# Fitting an antibody to β-L-arabinobiosidase

How does a protein grip a surface where charged side chains, exposed backbone and nonpolar rings lie side by side? Polar groups need new partners when they lose their water, while rings need something to rest against. This is the problem posed by our site on β-L-arabinobiosidase (HypBA2) from Bifidobacterium longum subsp. longum.

Target sequence: TNVDSASKSTTNVAKDADVTGTTYAEKDTNYPAKNAVDGKTVMESFWGTKGSENKTDTLNIKFKDGKQKIDDIRLYFYQSSSSQTISGYAEPANYKLEYQKDDGTWAPIADQVRTPNYAGANYNRIQFTPVETTTIRVTFTPQAGMAVGVKEIEAYNT

Starting antibody Fv: VH: QVQLVQSGAEVKKPGASVKVSCKAFGYTFTGHYLHWVRQAPGQGLEWVGWINPNSGDTNYAQKFQGRVTMTRDTSISTAYMELSRLRSDDTAVYYCARVRWGYDAFDIWGQGTMVTVSS VL: DIQMTQSPSSVSASVGDRVTIACRASQSISSWLNWYQQRPGKAPQLLIYAASSLQSGVPSRFSGSGSGTDFTLTINSLQPEDFATYYCQQSYYTPWTFGGGTKLEIK

A model of the two together, with the target as the first chain:
């Protein structure tokens, strides 16, 4: 049988995505956006916004294989600990998920179930009514006095 | 039934403070941000700020910075908004409203609390 | 801050009419635009979120459209219970701001 090679539960379509369009990009940070799509959820590999003067920063994820059907996004945040030299990071106060429609405009991903409801310190799962898109973006509002670190963003068709 | 129930109307003099309460029923209080929105008589709606009931973190509109304090008591599922140094133009109905994650809209509103500031 | 300009400020219409209400943002807010209905003496109630998504329990005669800076609320086949004031609101970033409202009167 044709077991879809992009099995819903096992294929992360965001891995190695084109992150062009991300604000506070690689030249502005020691923790570039590509770290959020490299397939690593460990603390040493994250996109970091420390030093950004933007009110929000947006991570842009263009899937390497073009248009994908997705219904499940996973976000992994970096959080500084008291014993680390990398300071000033905490989960965002808010994050907004959008997908790009065929006409190039952006729409919120609707009907989300978030686990947890707040941005969790590490792992966050967002399930939603499937969308078909080439590109997603996530806009982060940091907590006061903090920056946002994204260890990984994953996208699935489950 | 999911609802937000607010404290009763208040009459205050200029320079005083007011503290409005908002008690949540029927949902996990710490699972959603609460916002405060006010409406002067015959006027439109104005955003005051939000509180994260889980962490206690807040964000206030610039015009209220230094005069508003939002707090909560998670043991009784209640949020509070205190506004100090009241002026006559603070006369308004004050609403609390729940935000649903994902689409950032006010899906549940309290009934409103009229605060009248008169000399 | 993002200013929301709503027009018209009031409108009178007959039962069965189609009414449109416009809302314009001073800068792009993508599709982070909500619509609320407020009946006299009552708290606002959510009608439309994310520019075009209908809140649960809201009649299908209500619809929303637009993205970027220009948005509309449409009421098809106006009913007597639709007498109310309607507000648009952006939730793109803080401070969240509202349009000035549109009072709809039913003849």
């Amino acid at each position: 049988t044709n077991v879809d090679s992009a099995s819903k539960s096992t294929t992360n379509v965001a891995k190695d995505a084109d992150v062009t369009g991300t604000t506070y990009a690689e030249k502005d940070t020691n923790y570039p956006a590509k770290n959020a799509v490299d397939g690593k959820t460990v603390m040493e590999s994250f996109w970091g916004t420390k030093g950004s003067e933007n009110k929000t920063d947006t991570l842009n994820i263009k899937f390497k294989d073009g248009k994908q059907k997705i219904d499940d996004i996973r976000l992994y945040f970096y959080q500084s600990s008291s014993s680390q030299t990398i300071s000033g990071y905490a989960e965002p106060a808010n994050y907004k998920l959008e997908y790009q429609k065929d006409d190039g405009t952006w729409a919120p991903i609707a009907d989300q179930v978030r686990t947890p409801n707040y941005a969790g310190a590490n792992y966050n799962r967002i399930q939603f009514t499937p969308v078909e898109t080439t590109t997603i973006r996530v806009t982060f509002t940091p907590q006061a006095g903090m920056a946002v670190g994204v260890k990984e963003i994953e996208a699935y068709n489950t | 039934q999911v609802q937000l129930v607010q404290s009763g109307a208040e009459v205050k003099k200029p320079g005083a403070s007011v503290k409005v309460s908002c008690k949540a029923f029927g949902y996990t209080f710490t699972g959603h941000y609460l916002h405060w929105v006010r409406q002067a008589p015959g006027q439109g709606l104005e955003w005051v700020g939000w509180i994260n009931p889980n962490s206690g973190d807040t964000n206030y509109a610039q015009k209220f910075q230094g005069r508003v304090t939002m707090t909560r008591d998670t043991s009784i599922s209640t949020a509070y908004m205190e506004l100090s140094r009241l002026r006559s133009d603070d006369t308004a109905v004050y609403y609390c409203a729940r935000v649903r994650w994902g689409y950032d809209a006010f899906d549940i509103w309290g009934q409103g609390t009229m605060v009248t500031v008169s000399s | 801050d993002i200013q929301m300009t709503q027009s018209p400020s009031s409108v009178s219409a007959s039962v069965g009419d189609r009414v449109t209400i416009a809302c314009r943002a001073s800068q792009s807010i993508s599709s982070w635009l909500n619509w609320y209905q407020q009946r006299p003496g009552k708290a606002p109630q959510l009608l439309i979120y994310a520019a075009s998504s209908l809140q649960s329990g809201v009649p299908s005669r209500f619809s929303g459209s637009g993205s970027g800076t220009d948005f509309t609320l449409t009421i098809n086949s106006l009913q007597p219970e639709d007498f109310a004031t309607y507000y648009c609101q952006q939730s793109y970033y803080t401070p969240w701001t509202f349009g000035g409202g549109t009072k709809l009167e039913i003849k």

Numbering runs sequentially along each chain shown. All structures and outcomes here are computed rather than measured, with effects on binding inferred from how the modelled interfaces score.

At the start, VL W32 lies against target K96, E98 and P108 and hydrogen-bonds to E98, while VH D104 forms a salt bridge with target K96. VH W101 rests on target R114, N117 and Y118 and bonds to the N117 backbone. This antibody is our first running best.

## VL W to Y at position 32 and A to D at position 50

What happens if VL takes W to Y at position 32 and A to D at position 50? The design is far inferior by the score, and the running best stands.

Both original residues touch target P108, but the new antibody cannot be placed reliably. A carboxylate may be a poor neighbour for proline's nonpolar ring, although the effects of the substitutions cannot be separated.

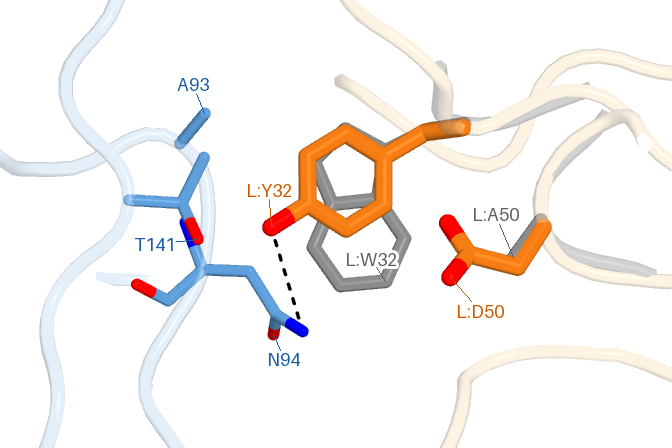
VL W to Y at position 32 and A to D at position 50, with the old binder overlaid on the new pose, old side chains gray, new ones orange, and target A93, N94 and T141 blue. These views use one predicted model apiece and draw its polar contacts as dashes; the description keeps to bonds found in a majority of the models.

## VL W to Y at positions 32 and 96, T to Y at position 94

How about W to Y at VL positions 32 and 96, with T to Y at position 94? Predicted binding is essentially unchanged, so we keep the starting antibody.

VL Y32 preserves tryptophan's packing, but its hydrogen bond goes to the target L97 backbone instead of E98. The other positions previously had no steady contact. Now VL Y94 bonds to target N94 and rests on N94 and T141, while VL Y96 bonds to target N94 and K96. VH W101 loses its bond to the target N117 backbone, perhaps offsetting these gains.

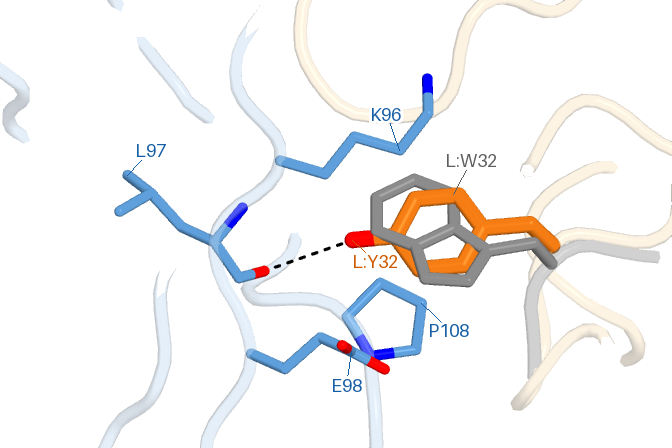
VL W to Y at position 32, beside target K96, L97, E98 and P108.

## VH N to R at position 54, VL W to Y at position 32

What follows from pairing VH N to R at position 54 with VL W to Y at position 32? The pair is predicted to weaken binding greatly and is dropped.

VH N54 had rested on target Y118, and VL W32 on the patch around target K96. A long, charged arginine may fit poorly where a small amide sat, but there is no trustworthy pose to confirm this.

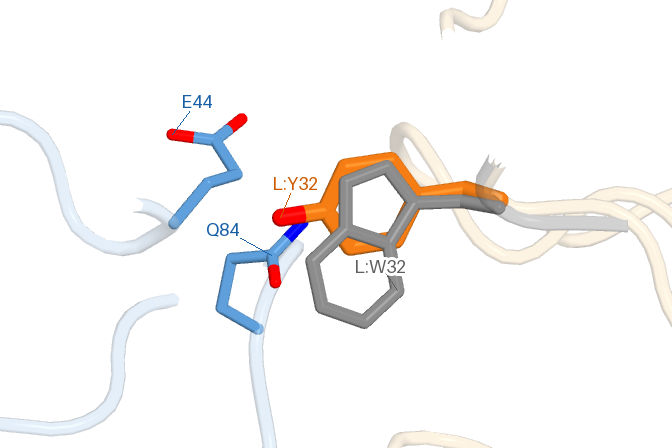
VL W to Y at position 32, with the old binder overlaid on the new pose near target E44 and Q84.

## VL W to Y at positions 32 and 96

And if we make only W to Y at VL positions 32 and 96? By the score this is far inferior to the running best, which stays.

The original VL W32 contacts give way to an uncertain placement. Notice that this design differs from the one with three new tyrosines only at VL position 94. Tyrosine there evidently helps in this setting, plausibly by holding target N94 and T141.

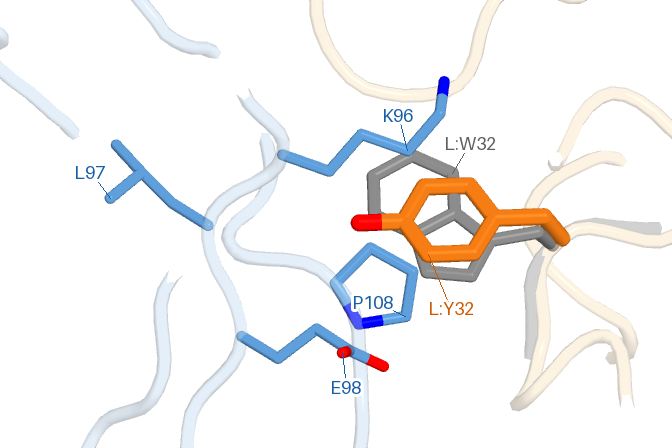
VL W to Y at position 32, with target K96, L97, E98 and P108.

## VH W to Y at position 101, VL W to Y at position 32

What do you expect from W to Y at both VH position 101 and VL position 32? Binding is predicted to weaken sharply, and neither substitution is kept.

These tryptophans cover separate patches, around target N117 and K96, and with both replaced no dependable pose emerges. Altering both patches together may be too disruptive, but we cannot apportion the loss.

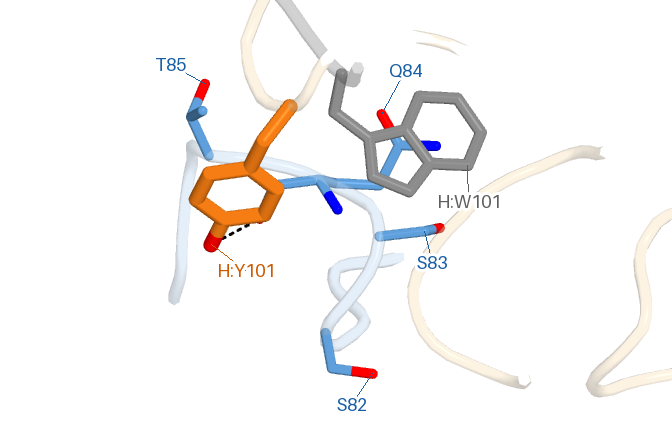
VH W to Y at position 101, with the old binder overlaid on the new pose near target S82, S83, Q84 and T85.

## VL S to R at position 53 and Y to W at position 92

How does VL fare with S to R at position 53 and Y to W at position 92? This design is superior by the score and becomes the running best.

VL Y92 only grazed target K96, whereas tryptophan settles against it, probably because a broader ring covers more of lysine's hydrocarbon stem. VL R53 brushes target Y99 and A110, where serine had no steady contact. VH W101 loses its bond to the target N117 backbone. The lysine packing is an attractive explanation, though neither substitution is tested alone.

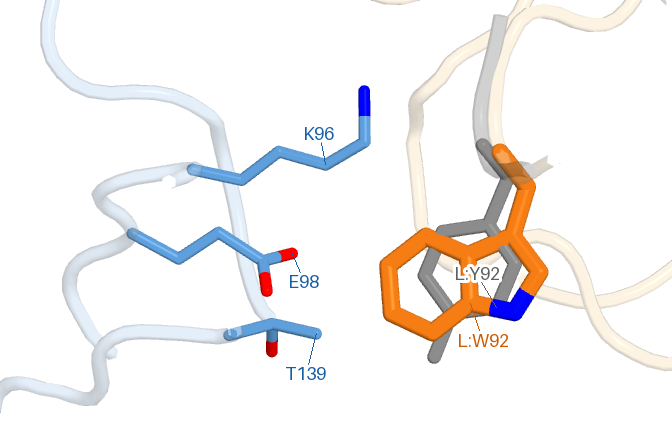
VL Y to W at position 92, with target K96, E98 and T139.

## VL W to Y at positions 32 and 92

From here, what does W to Y at VL positions 32 and 92 do? It is predicted to weaken binding greatly, so both tryptophans stay.

Each had pressed against target K96, and the altered complex has no reliable arrangement. Shrinking both rings may leave that lysine too thinly covered.

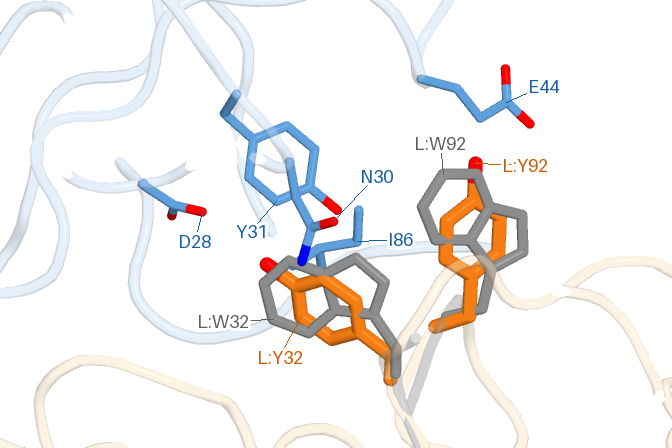
VL W to Y at positions 32 and 92, with the old binder overlaid on the new pose near target D28, N30, Y31, E44 and I86.

## VH T to Y at position 30, P to L at 53, Y to L at 103; VL S to R at 30

Suppose VH takes T to Y at position 30, P to L at position 53 and Y to L at position 103, while VL takes S to R at position 30. Where does that leave us? The design is far inferior by the score and is set aside.

In the running best, the VH T30 backbone bonds to target Y118, which VH P53 grazes. VH Y103 bonds to the target D111 backbone, and VL S30 to target E98 and R137. Leucine lacks tyrosine's hydroxyl, and arginine might repel target R137, but the new pose is too uncertain to identify a cause.

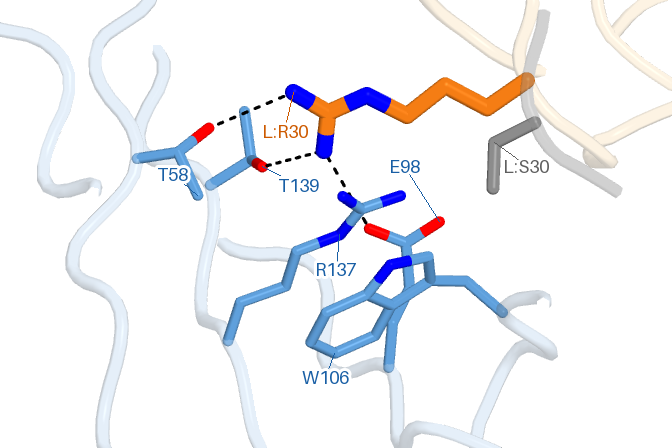
VL S to R at position 30, with target T58, E98, W106, R137 and T139.

## VL Q to E at position 27, W to Y at 32 and 96, T to Y at 94

What if VL now takes Q to E at position 27, W to Y at positions 32 and 96, and T to Y at position 94? The set is predicted to strengthen binding slightly, and all of it carries forward.

VL Y94 trades threonine's faint touch on target K55 for a bond to N94 and packing on T141. VL Y32 keeps the old packing without the bond to target E98, and VL Y96 just reaches target N94 and K96. VL position 27 has no steady contact before or after. Elsewhere, VL R53 gains a salt bridge to target D111, while bonds to target R137 and W106 disappear. Such trades may explain the small margin.

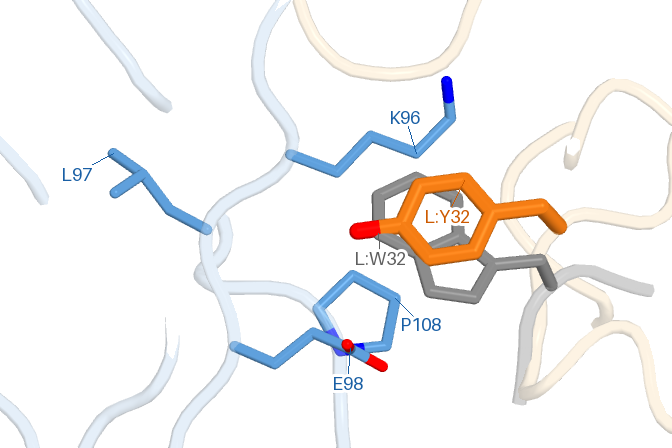
VL W to Y at position 32, alongside target K96, L97, E98 and P108.

## VH N to E at position 54, W to Y at 101; VL S to H at 91

How would you rank VH N to E at position 54 and W to Y at position 101, combined with VL S to H at position 91? It is far inferior by the score, leaving the running best in place.

VH N54 had bonded to target Y118, VH W101 had covered target N117 and Y118, and the VL S91 backbone had bonded to target K96. Added charge or crowding could be responsible, but without a credible pose the contacts cannot tell us.

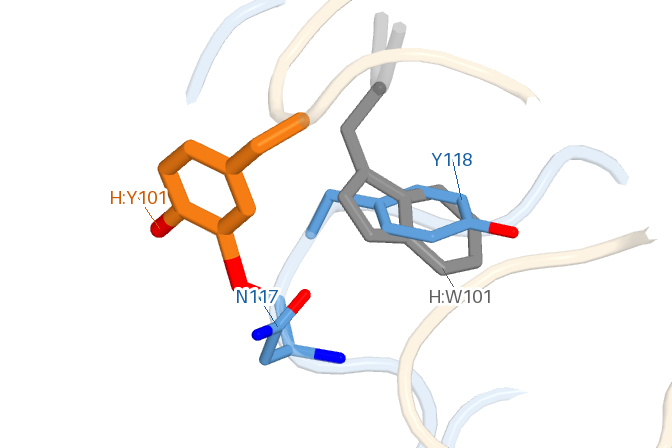
VH W to Y at position 101, with the old binder overlaid on the new pose near target N117 and Y118.

## VH D to N at position 57, R to W at 100, W to H at 101

What comes of VH D to N at position 57, R to W at position 100 and W to H at position 101? Together they are predicted to strengthen binding greatly, giving a new running best.

VH N57 bonds to target Q143, which aspartate only brushed. VH W100 grazes target Q112, where arginine had no steady contact, and VH H101 maintains the packing on target N117 and Y118. Meanwhile VH H32 gains packing and a bond with target N117, and VH Y103 bonds to the target Q112 backbone. The remodelled loop may let its neighbours settle closer, though the credit belongs to the set.

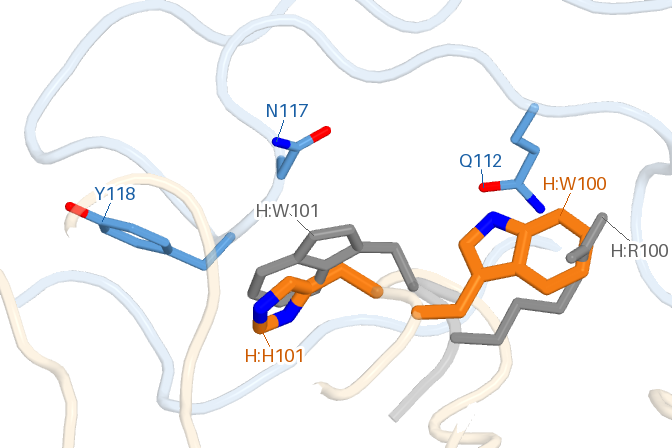
VH W to H at position 101 and R to W at position 100, with target Q112, N117 and Y118.

## VH Y to M at position 103

What does VH Y to M at position 103 do alone? The design is inferior by the score, so tyrosine stays.

Tyrosine bonds to the backbone of target I109, D111 and Q112, whereas methionine simply lies against target P108 and A110. VH H101 also shifts from target N117 and Y118 to Q112. Nonpolar contact seems a poor replacement for satisfying exposed backbone.

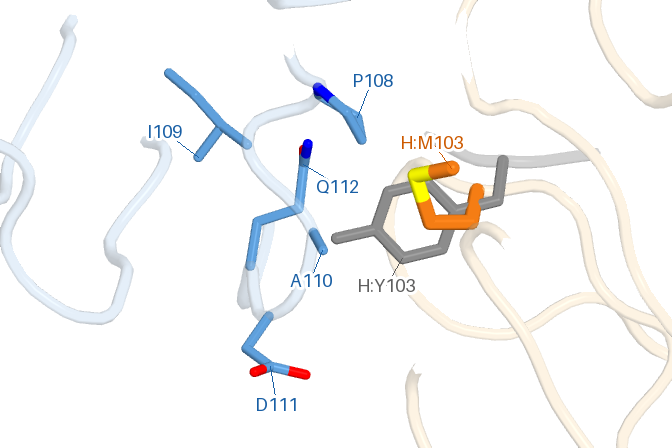
VH Y to M at position 103, with target P108, I109, A110, D111 and Q112.

## VH G to F at position 31

And VH G to F at position 31? It is about level by the score, and the running best keeps glycine.

Either residue bonds to target N117 through its own backbone, so the side chain may matter little. The ring adds no contact, and some others vanish, including the bond from VH N54 to target Y118, without an evident cost.

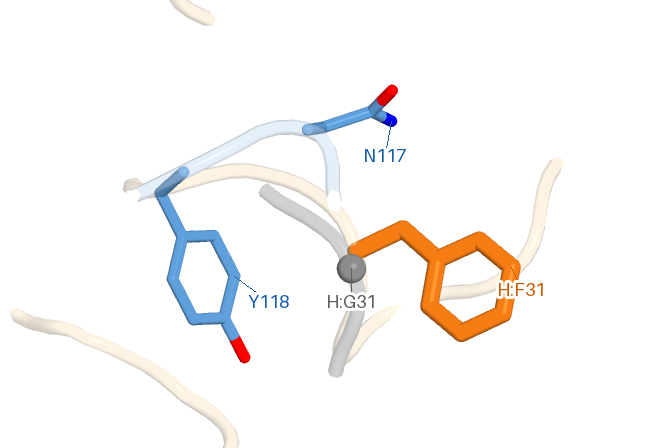
VH G to F at position 31, with target N117 and Y118.

## VH W to Y at position 100, H to W at 101; VL Y to T at 93

What about VH W to Y at position 100 and H to W at position 101, with VL Y to T at position 93? This combination is predicted to weaken binding and is not adopted.

VH Y100 loses the light touch on target Q112, and VH W101 covers target N117 but no longer Y118. VL Y93 had rested on target K55, T56 and T141, while threonine merely skims K55 and T56. The bonds from VH H32 to target N117 and VH Y103 to target Q112 also go, suggesting that they depend on VH positions 100 and 101.

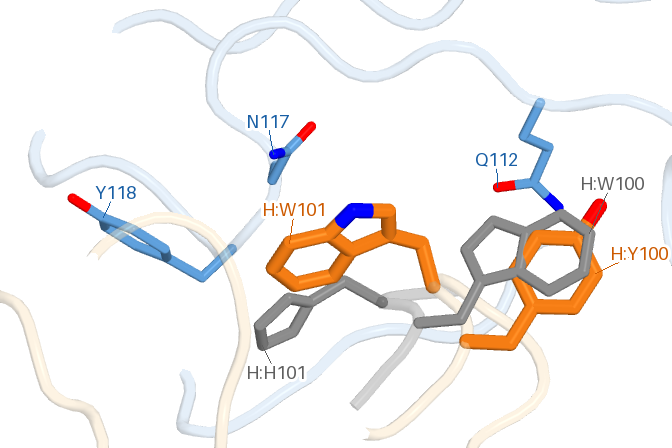
VH H to W at position 101 and W to Y at position 100, with target Q112, N117 and Y118.

## What the target asks of a binder

The overall best carries VH N57, W100 and H101 with VL E27, Y32, R53, W92, Y94 and Y96. It is far superior to the start by the score, and its interface is predicted with confidence.

Its sequence: VH: QVQLVQSGAEVKKPGASVKVSCKAFGYTFTGHYLHWVRQAPGQGLEWVGWINPNSGNTNYAQKFQGRVTMTRDTSISTAYMELSRLRSDDTAVYYCARVWHGYDAFDIWGQGTMVTVSS VL: DIQMTQSPSSVSASVGDRVTIACRASESISSYLNWYQQRPGKAPQLLIYAASRLQSGVPSRFSGSGSGTDFTLTINSLQPEDFATYYCQQSWYYPYTFGGGTKLEIK

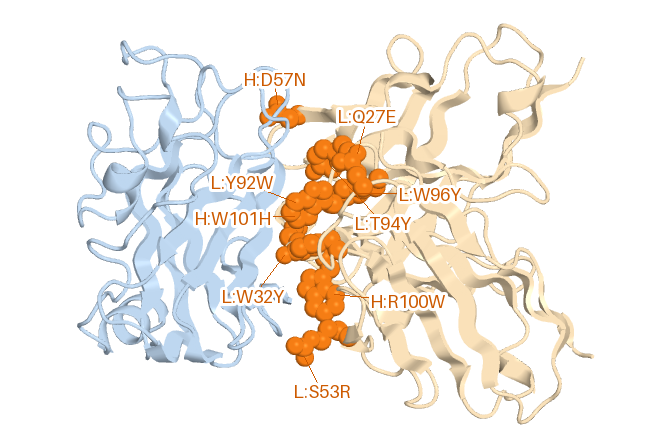
The whole final complex, with the target pale blue, the binder pale orange and side chains that differ from the start as orange spheres.

On VL, the predictions favor aromatic cover for target K96 from positions 32 and 92, and tyrosines at 93 and 94 beside target T141. VL Y94 also bonds to target N94, and tyrosine at VL position 32 is tolerated only in designs that include it.

On VH, they favor side chains that combine packing with hydrogen bonding: Y103 along the target backbone from I109 to Q112, and H32 at target N117. VH N57, W100 and H101 are favored as a group, with the compact histidine against target N117 and Y118.

They argue against methionine at VH position 103 and against shrinking both VL rings around target K96. New charges at VH position 54 or VL positions 30 and 50, and tyrosine at VH position 101, also call for caution, although each appears only alongside other substitutions.